Interviewer: This site on a cupin domain-containing protein from Thermoprotei poses a mixed chemical problem: a binder must accommodate a strand edge, greasy side chains and charges of both signs.

The target is: MSRKEVRVVKVNDVDAVIPLMCDVKGFKVKRLITKGRENSDKLMLGVCFVEPRAKGYRWSFTDKDEVYYVLRGRLRLKWDGNAVEFSEGDAVYLPAGYSYELENLSDEEAVIVYVLTPPIE

The starting nanobody is: QVQLQESGGGLVQAGGSLRLSCAASGSVNSNFFMGWYRQAPGKQREFVAISHGGDTFDAGSVKGRFTISRDNAKNTVYLQMNSLEPEDTAVYYCNVKNVYVNYWGQGTQVTVSA

Predicted complex (target, then binder):
Amino acid sequence: MSRKEVRVVKVNDVDAVIPLMCDVKGFKVKRLITKGRENSDKLMLGVCFVEPRAKGYRWSFTDKDEVYYVLRGRLRLKWDGNAVEFSEGDAVYLPAGYSYELENLSDEEAVIVYVLTPPIE
Amino acid sequence: QVQLQESGGGLVQAGGSLRLSCAASGSVNSNFFMGWYRQAPGKQREFVAISHGGDTFDAGSVKGRFTISRDNAKNTVYLQMNSLEPEDTAVYYCNVKNVYVNYWGQGTQVTVSA
């Protein structure tokens, strides 16, 4: 049996890519802690970059929770007719089961750390 | 090696419905993302919807009218398109991918007339 190891992933060593699950204009991610590369089988973490005013990224997980932490910007999260706004320094808990949509409300790039459990990849 | 067979396109009047299918063969499993893009004449190809396991993801532009579903036993993804509008006219492409590979179908035409 293999023992998991402590891993450091430097954000500048990871390319920003279009998310596999959603190719909506204005959204890119750096996947920093993954199941496949870091052998993280309980959680996944990345950084999401959202262009000014970008919107229309929608998703629904049946069994995965998310947490966001905002590094920069002001954003809106919508689900089931509800909406909340959040900004730099805020944390957001996104339970599984809802259909979410994310929008960058500002004229500058927004930057979010996201955690997903269990991981997709 | 993955082979994709798309079906279900055609001509439909506005307000109507169509169901697209894409069957994947070869080494596809439940860890692949399976979904749909579309390309209207003179426009860039755009994301419509994709599934992974039981999870779904879609573009806000088709909110509430299109439903993606998947039959893992048949390695087949479906796109149920309701309340179709003329602006939904496009070639719809099946897309099957993971972090390593990205496969595309040949496309199926959907035409929505007034």

How do they meet?

Designer: The binder's CDR2 pairs with the backbone of target G56, R58 and S60, while side chains from all three CDRs and the framework surround the target's L20 to V24 loop. All structures and binding outcomes here are predicted, not measured.

Interviewer: Take G54F/F57R. Binder G54 grazes target T62, and F57 rests on target M21, W59 and F61.

Designer: It is predicted to bind worse, with no reliable pose. Arginine probably suits that hydrophobic patch poorly, though bulk at 54 may also matter.

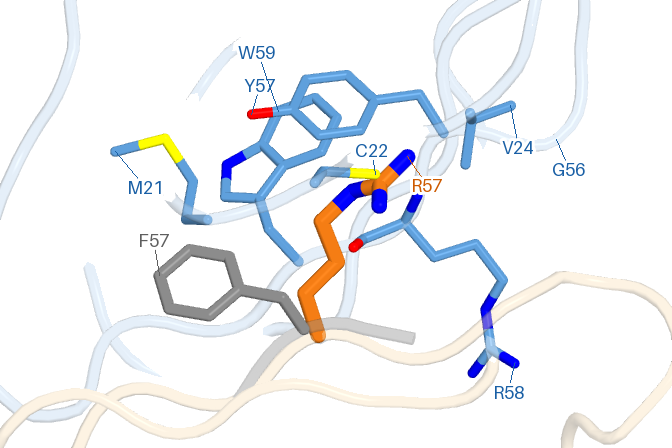
F57R overlaid near target M21 and W59, with the old side chain gray, the new one orange and target residues blue. Throughout, dashed lines are the polar contacts of just the one model drawn; some don't hold up in repeat predictions, and the text doesn't count them.

Interviewer: What about F33Y/T56I? F33 contacts target L20, M21 and I120, and T56 pairs with the backbone of target S60.

Designer: Computed binding is about level, so the start remains the working design. Tyrosine keeps those contacts and adds a hydrogen bond to target E121. Isoleucine preserves the pairing, which uses only backbone atoms.

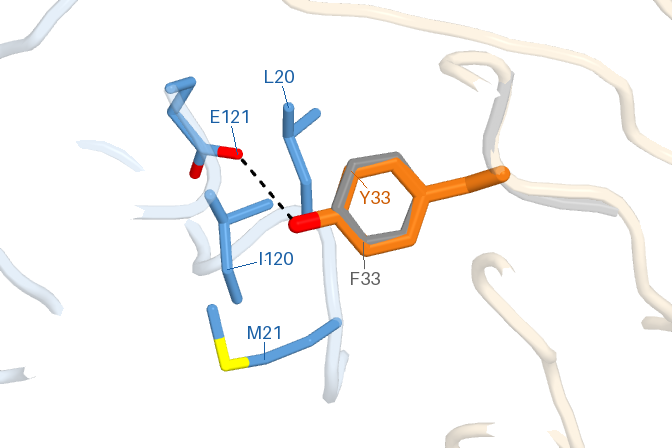
F33Y beside target L20, M21, I120 and E121.

Interviewer: And H52T, where the histidine leans on target I120?

Designer: A large predicted loss, without a dependable pose. Threonine may be too short to fill the ring's space.

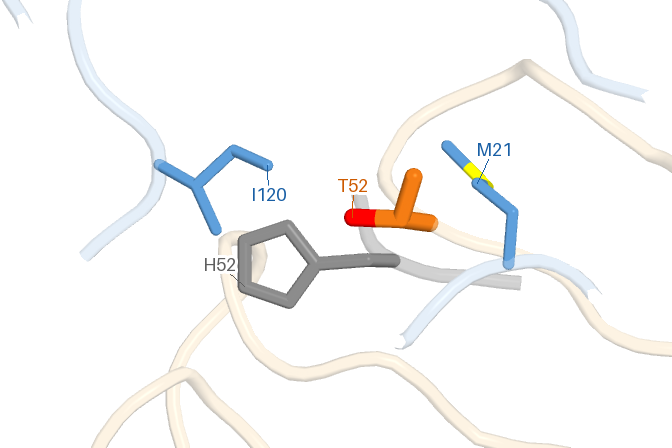
H52T beside target M21 and I120.

Interviewer: V99N changes a CDR3 valine that only brushes target L20.

Designer: It outperforms in silico and becomes the working design. Asparagine lightly touches target L20, R31 and E121, and binder F57 gains contact with target Y57. A polar amide plausibly suits those charged neighbours.

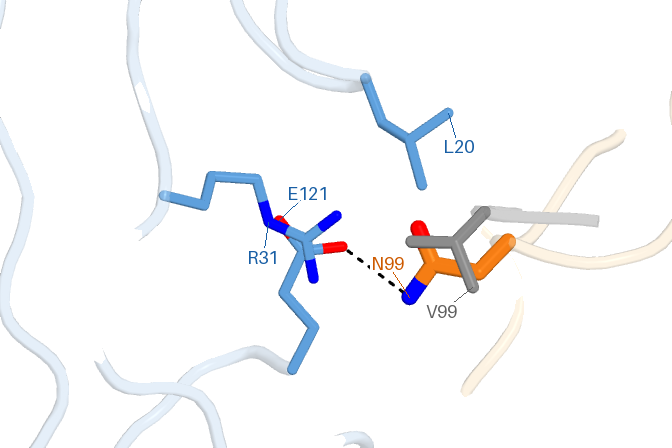
V99N beside target L20, R31 and E121.

Interviewer: How does F57Y/A59Y fare? F57 sits against target M21, Y57, W59 and F61, while A59 scarcely reaches target V24 and G56.

Designer: Computed binding goes up, and both mutations are kept. Binder Y57 retains the same partners, and Y59 lies against target V24, G56 and Y57. That added packing may help, but neither mutation is isolated.

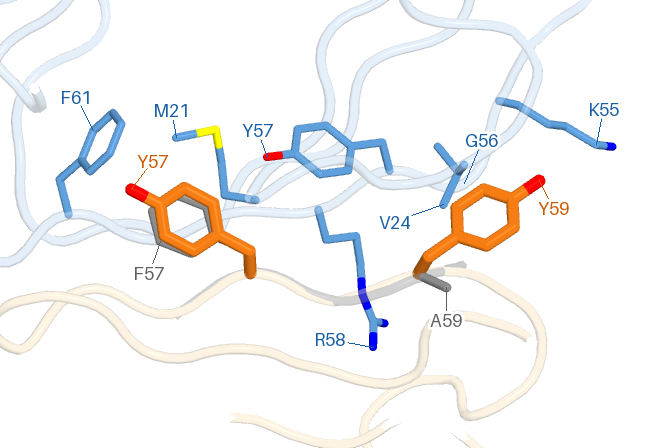
F57Y/A59Y among target M21, V24, G56, Y57 and F61.

Interviewer: Y59F/K97R alters that ring over target V24, G56 and Y57, plus a CDR3 lysine lying on target L20.

Designer: It is predicted to bind far worse, and its placement is uncertain. Arginine's broad tip may fit poorly, though this pair alone cannot assign blame.

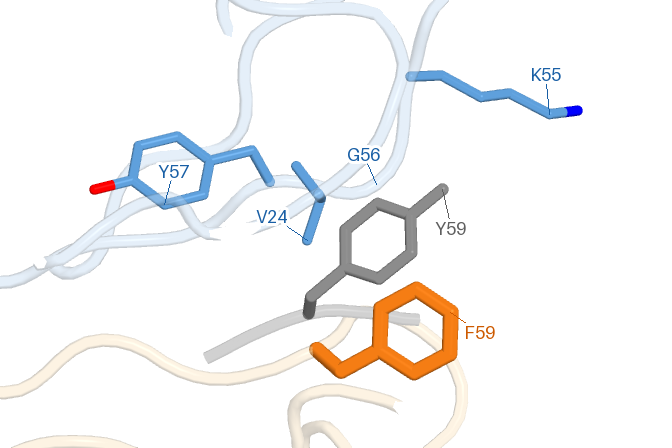
Y59F overlaid near target V24, G56 and Y57.

Interviewer: And T56I/N98L? T56 pairs with target S60, and N98 in CDR3 hardly meets target L20.

Designer: Computed binding drops sharply. The pose changes, and neither new residue holds a steady target contact. Since T56I is tolerated alongside F33Y, suspicion falls on N98L.

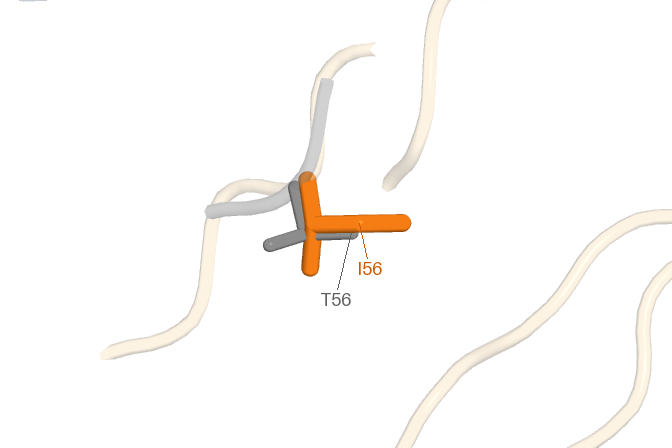
T56I in overlay, with no target residue close enough to draw.

Interviewer: What does N98Q do alone, given that marginal contact with target L20?

Designer: It underperforms badly in silico. Glutamine finds no lasting partner, although binder F47 gains contact with target C22. The contacts don't explain the loss; perhaps asparagine shapes CDR3.

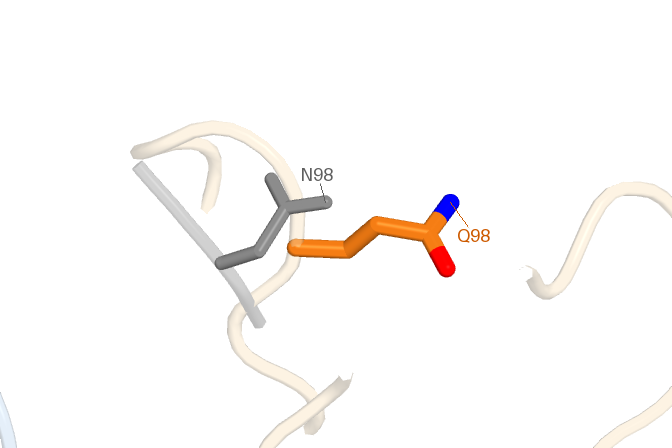
N98Q in overlay, with no target residue within drawing distance.

Interviewer: G54Y/N98Y puts rings at positions that skim target T62 and L20, respectively.

Designer: The predicted loss is large, and no clear pose emerges. Either mutation could distort its loop.

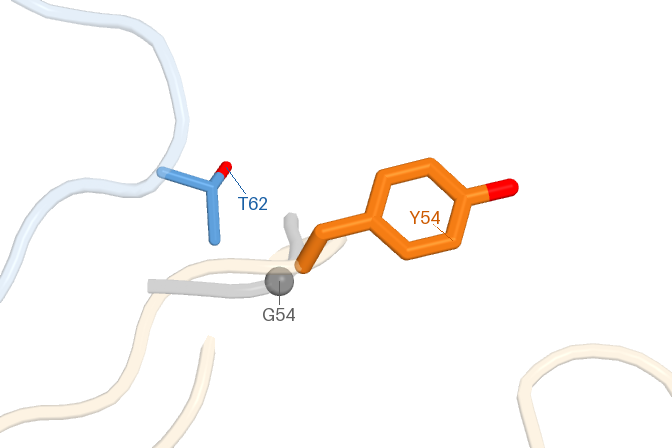
G54Y overlaid near target T62.

Interviewer: And G54S/T56S, at the glycine near target T62 and the threonine paired with target S60?

Designer: It is predicted to diminish binding greatly, leaving no trustworthy pose. Every variant replacing G54 loses, so the turn may need glycine's backbone freedom, but each carries a second mutation.

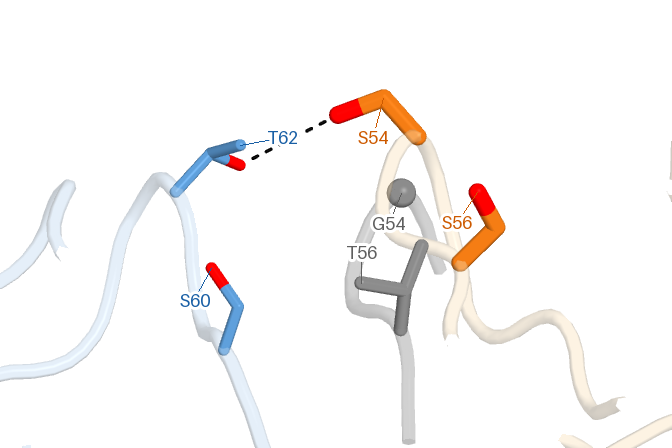
G54S/T56S beside target S60 and T62.

Interviewer: Consider Y59F/N99R. Y59 covers target V24, G56 and Y57, and N99 is now modelled hydrogen-bonding to target E121.

Designer: Predicted binding is essentially unchanged, and the working design stays. Phenylalanine keeps the packing, while arginine only grazes target L20 and E121. The hydroxyl at 59 seems dispensable, which points to K97R in the earlier loss.

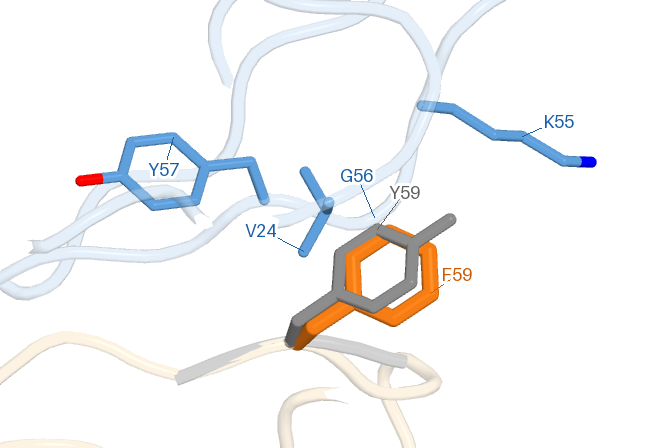
Y59F beside target V24, G56 and Y57.

Interviewer: F33L/Y57W resizes two aromatics. F33 touches target L20 and M21, and binder Y57 touches target M21, Y57, W59 and F61.

Designer: Computed binding goes far down, with no convincing pose. Leucine may cover too little, or tryptophan may crowd the patch.

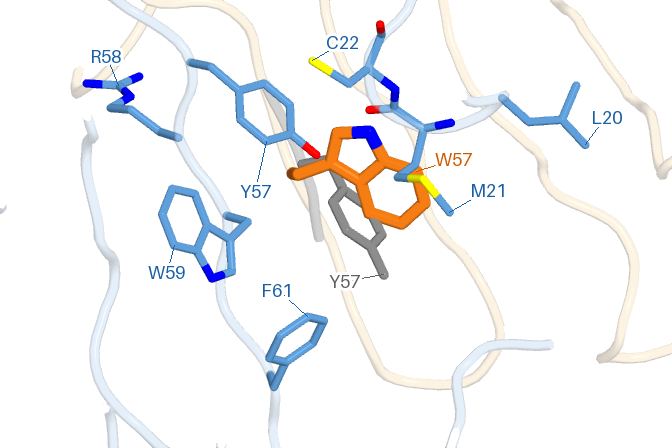
Y57W overlaid near target M21, Y57, W59 and F61.

Interviewer: And F33L/D55F? F33 again starts on target L20 and M21. D55 contacts target F61, hydrogen-bonds to T62 and forms a salt bridge with K64, close to the like-charged D63.

Designer: This is predicted to bind much worse, and the pose is unresolved. Phenylalanine cannot replace aspartate's polar bonds, but F33L appears in both losing pairs and may contribute.

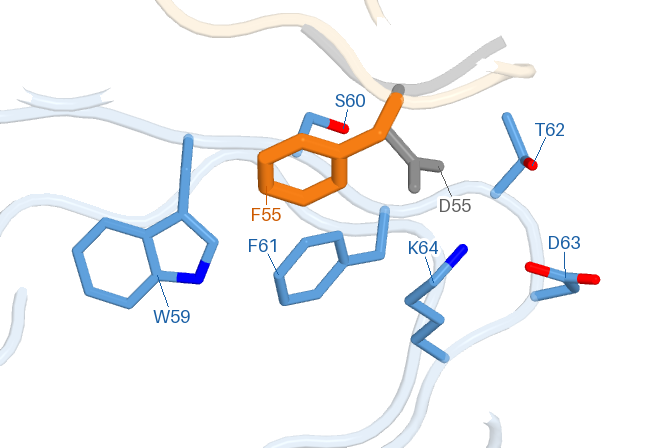
D55F overlaid near target F61, T62, D63 and K64.

Interviewer: F33Y/Y59N changes the ring on target L20 and M21 and the ring on target V24, G56 and Y57.

Designer: It is predicted to boost binding, and both mutations join the working design. Y33 keeps its partners, while N59 retains only target V24. Binder F47 gains target C22, and binder Y57 loses target Y57. These contacts don't readily explain the gain.

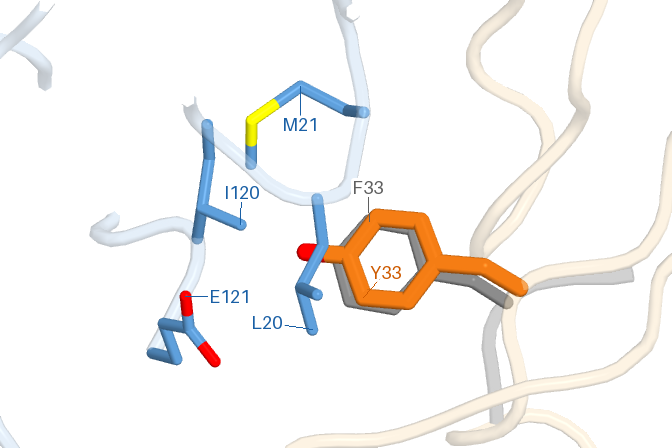
F33Y near target L20, M21, I120 and E121.

Interviewer: What about D55S/Y57E? D55 bonds to target T62 and K64, and binder Y57 covers target M21, W59 and F61.

Designer: A steep predicted loss, with no credible pose. Serine gives up the charge for the salt bridge, and glutamate brings charge to a greasy surface; either could be responsible.

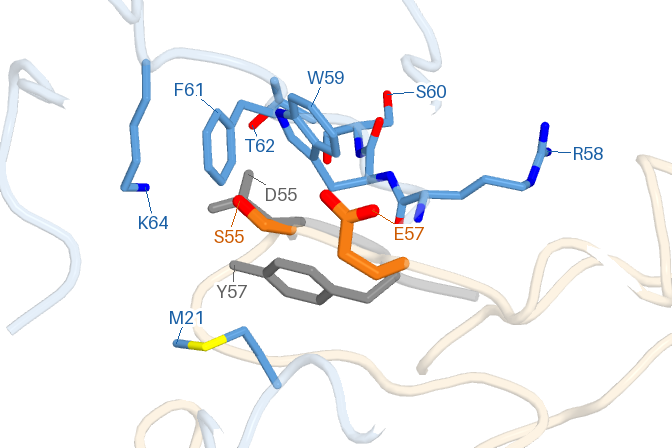
D55S/Y57E overlaid near target M21, W59, F61, T62 and K64.

Interviewer: And I50L/D58E? I50 touches target M21, while D58 meets target R58 through backbone pairing, packing and a salt bridge.

Designer: It performs about the same in silico and isn't kept. Leucine still reaches target M21, and glutamate keeps the pairing and salt bridge, though not the packing. Conserving the chemistry seems sufficient here.

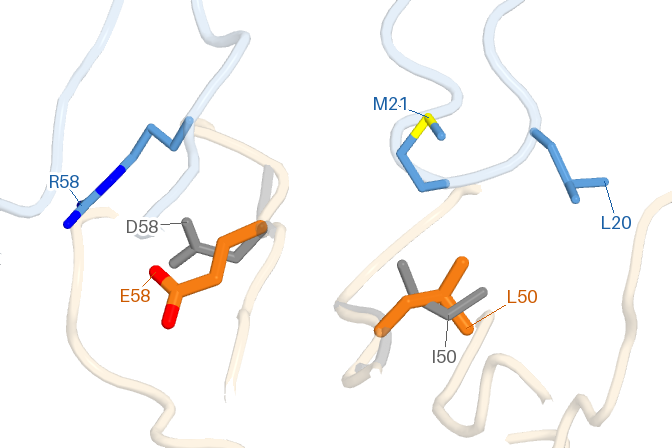
I50L/D58E beside target L20, M21 and R58.

Interviewer: N99F replaces the amide that hydrogen-bonds to target E121.

Designer: Computed binding goes down. The ring settles against target L20 and E121 without that bond. A large hydrophobic group may be unwelcome beside the carboxylate.

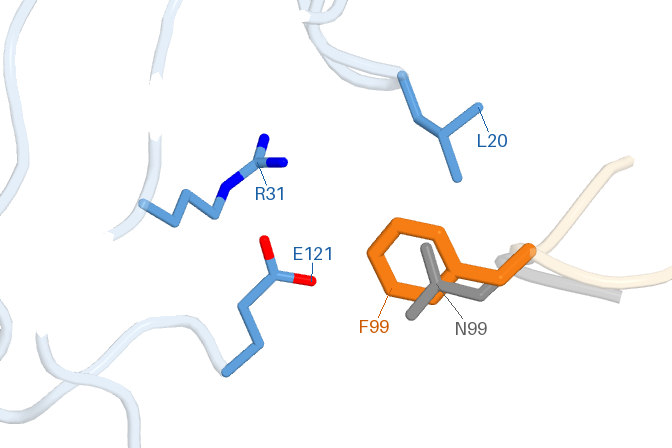
N99F beside target L20, R31 and E121.

Interviewer: Y57F/N99V restores two starting residues, replacing the tyrosine on target M21, W59 and F61 and the asparagine bonded to target E121.

Designer: There is little predicted change, so the working design stands. F57 keeps those partners and adds target Y57, while valine just brushes target L20 and E121. Asparagine's earlier advantage may depend on the surrounding sequence.

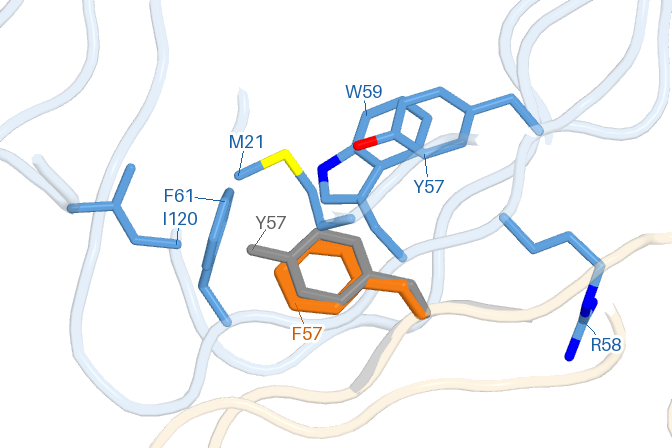
Y57F among target M21, Y57, W59 and F61.

Interviewer: And D55E, lengthening the acid that bonds to target T62 and K64?

Designer: It underperforms heavily in silico, with no well-defined pose. The charge is unchanged, so reach probably matters: an extra methylene could misalign those bonds or push the acid toward target D63.

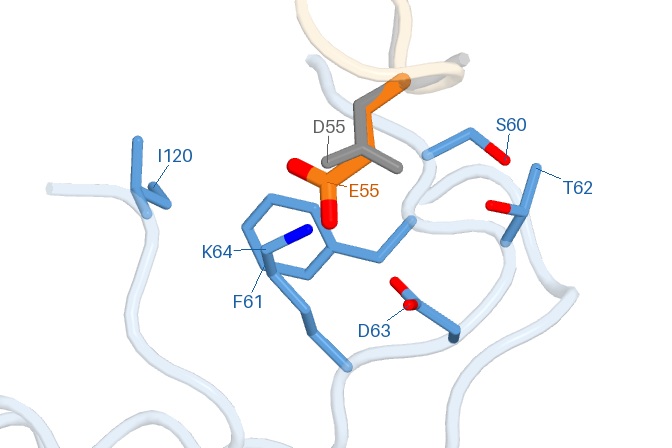
D55E overlaid near target F61, T62, D63 and K64.

Interviewer: Which design comes out best overall?

Designer: The one carrying F33Y/F57Y/A59N/V99N, which is predicted to bind far better than the start, with a confidently modelled interface.

Its sequence is: QVQLQESGGGLVQAGGSLRLSCAASGSVNSNFYMGWYRQAPGKQREFVAISHGGDTYDNGSVKGRFTISRDNAKNTVYLQMNSLEPEDTAVYYCNVKNNYVNYWGQGTQVTVSA

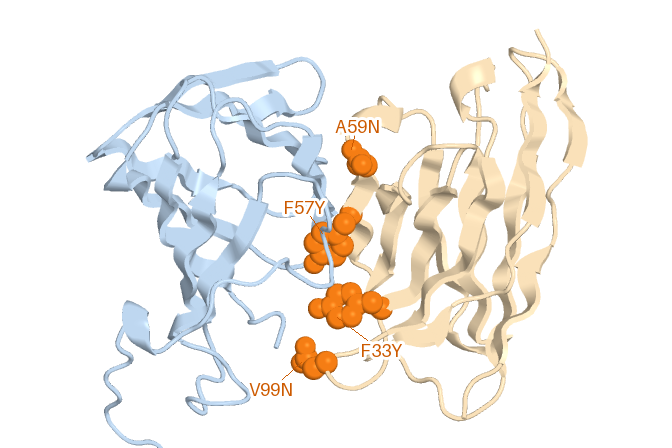
The final complex, with the target pale blue, the binder pale orange and side chains that differ from the start as orange spheres.

Interviewer: So what does this target want from a binder?

Designer: The predictions favor backbone pairing along the target strand through binder positions 56, 58 and 60, with an acid at 58 facing target R58 and specifically aspartate at 55 for target T62 and K64. They favor phenylalanine or tyrosine at 57, over target M21, W59 and F61, and at 33, over target L20 and M21. Binder Y37, F47, K97 and an aliphatic residue at 50 complete the hold on that target loop. Positions 59 and 99 are more permissive, with asparagine at both in the best design.

They also favor keeping binder H52, N98 and probably G54, despite their sparse contacts. Phenylalanine at 99 is disfavored, as are, on paired evidence only, charge or tryptophan at 57, leucine at 33 and arginine at 97. Even one added methylene at 55 or 98 brings a large predicted loss.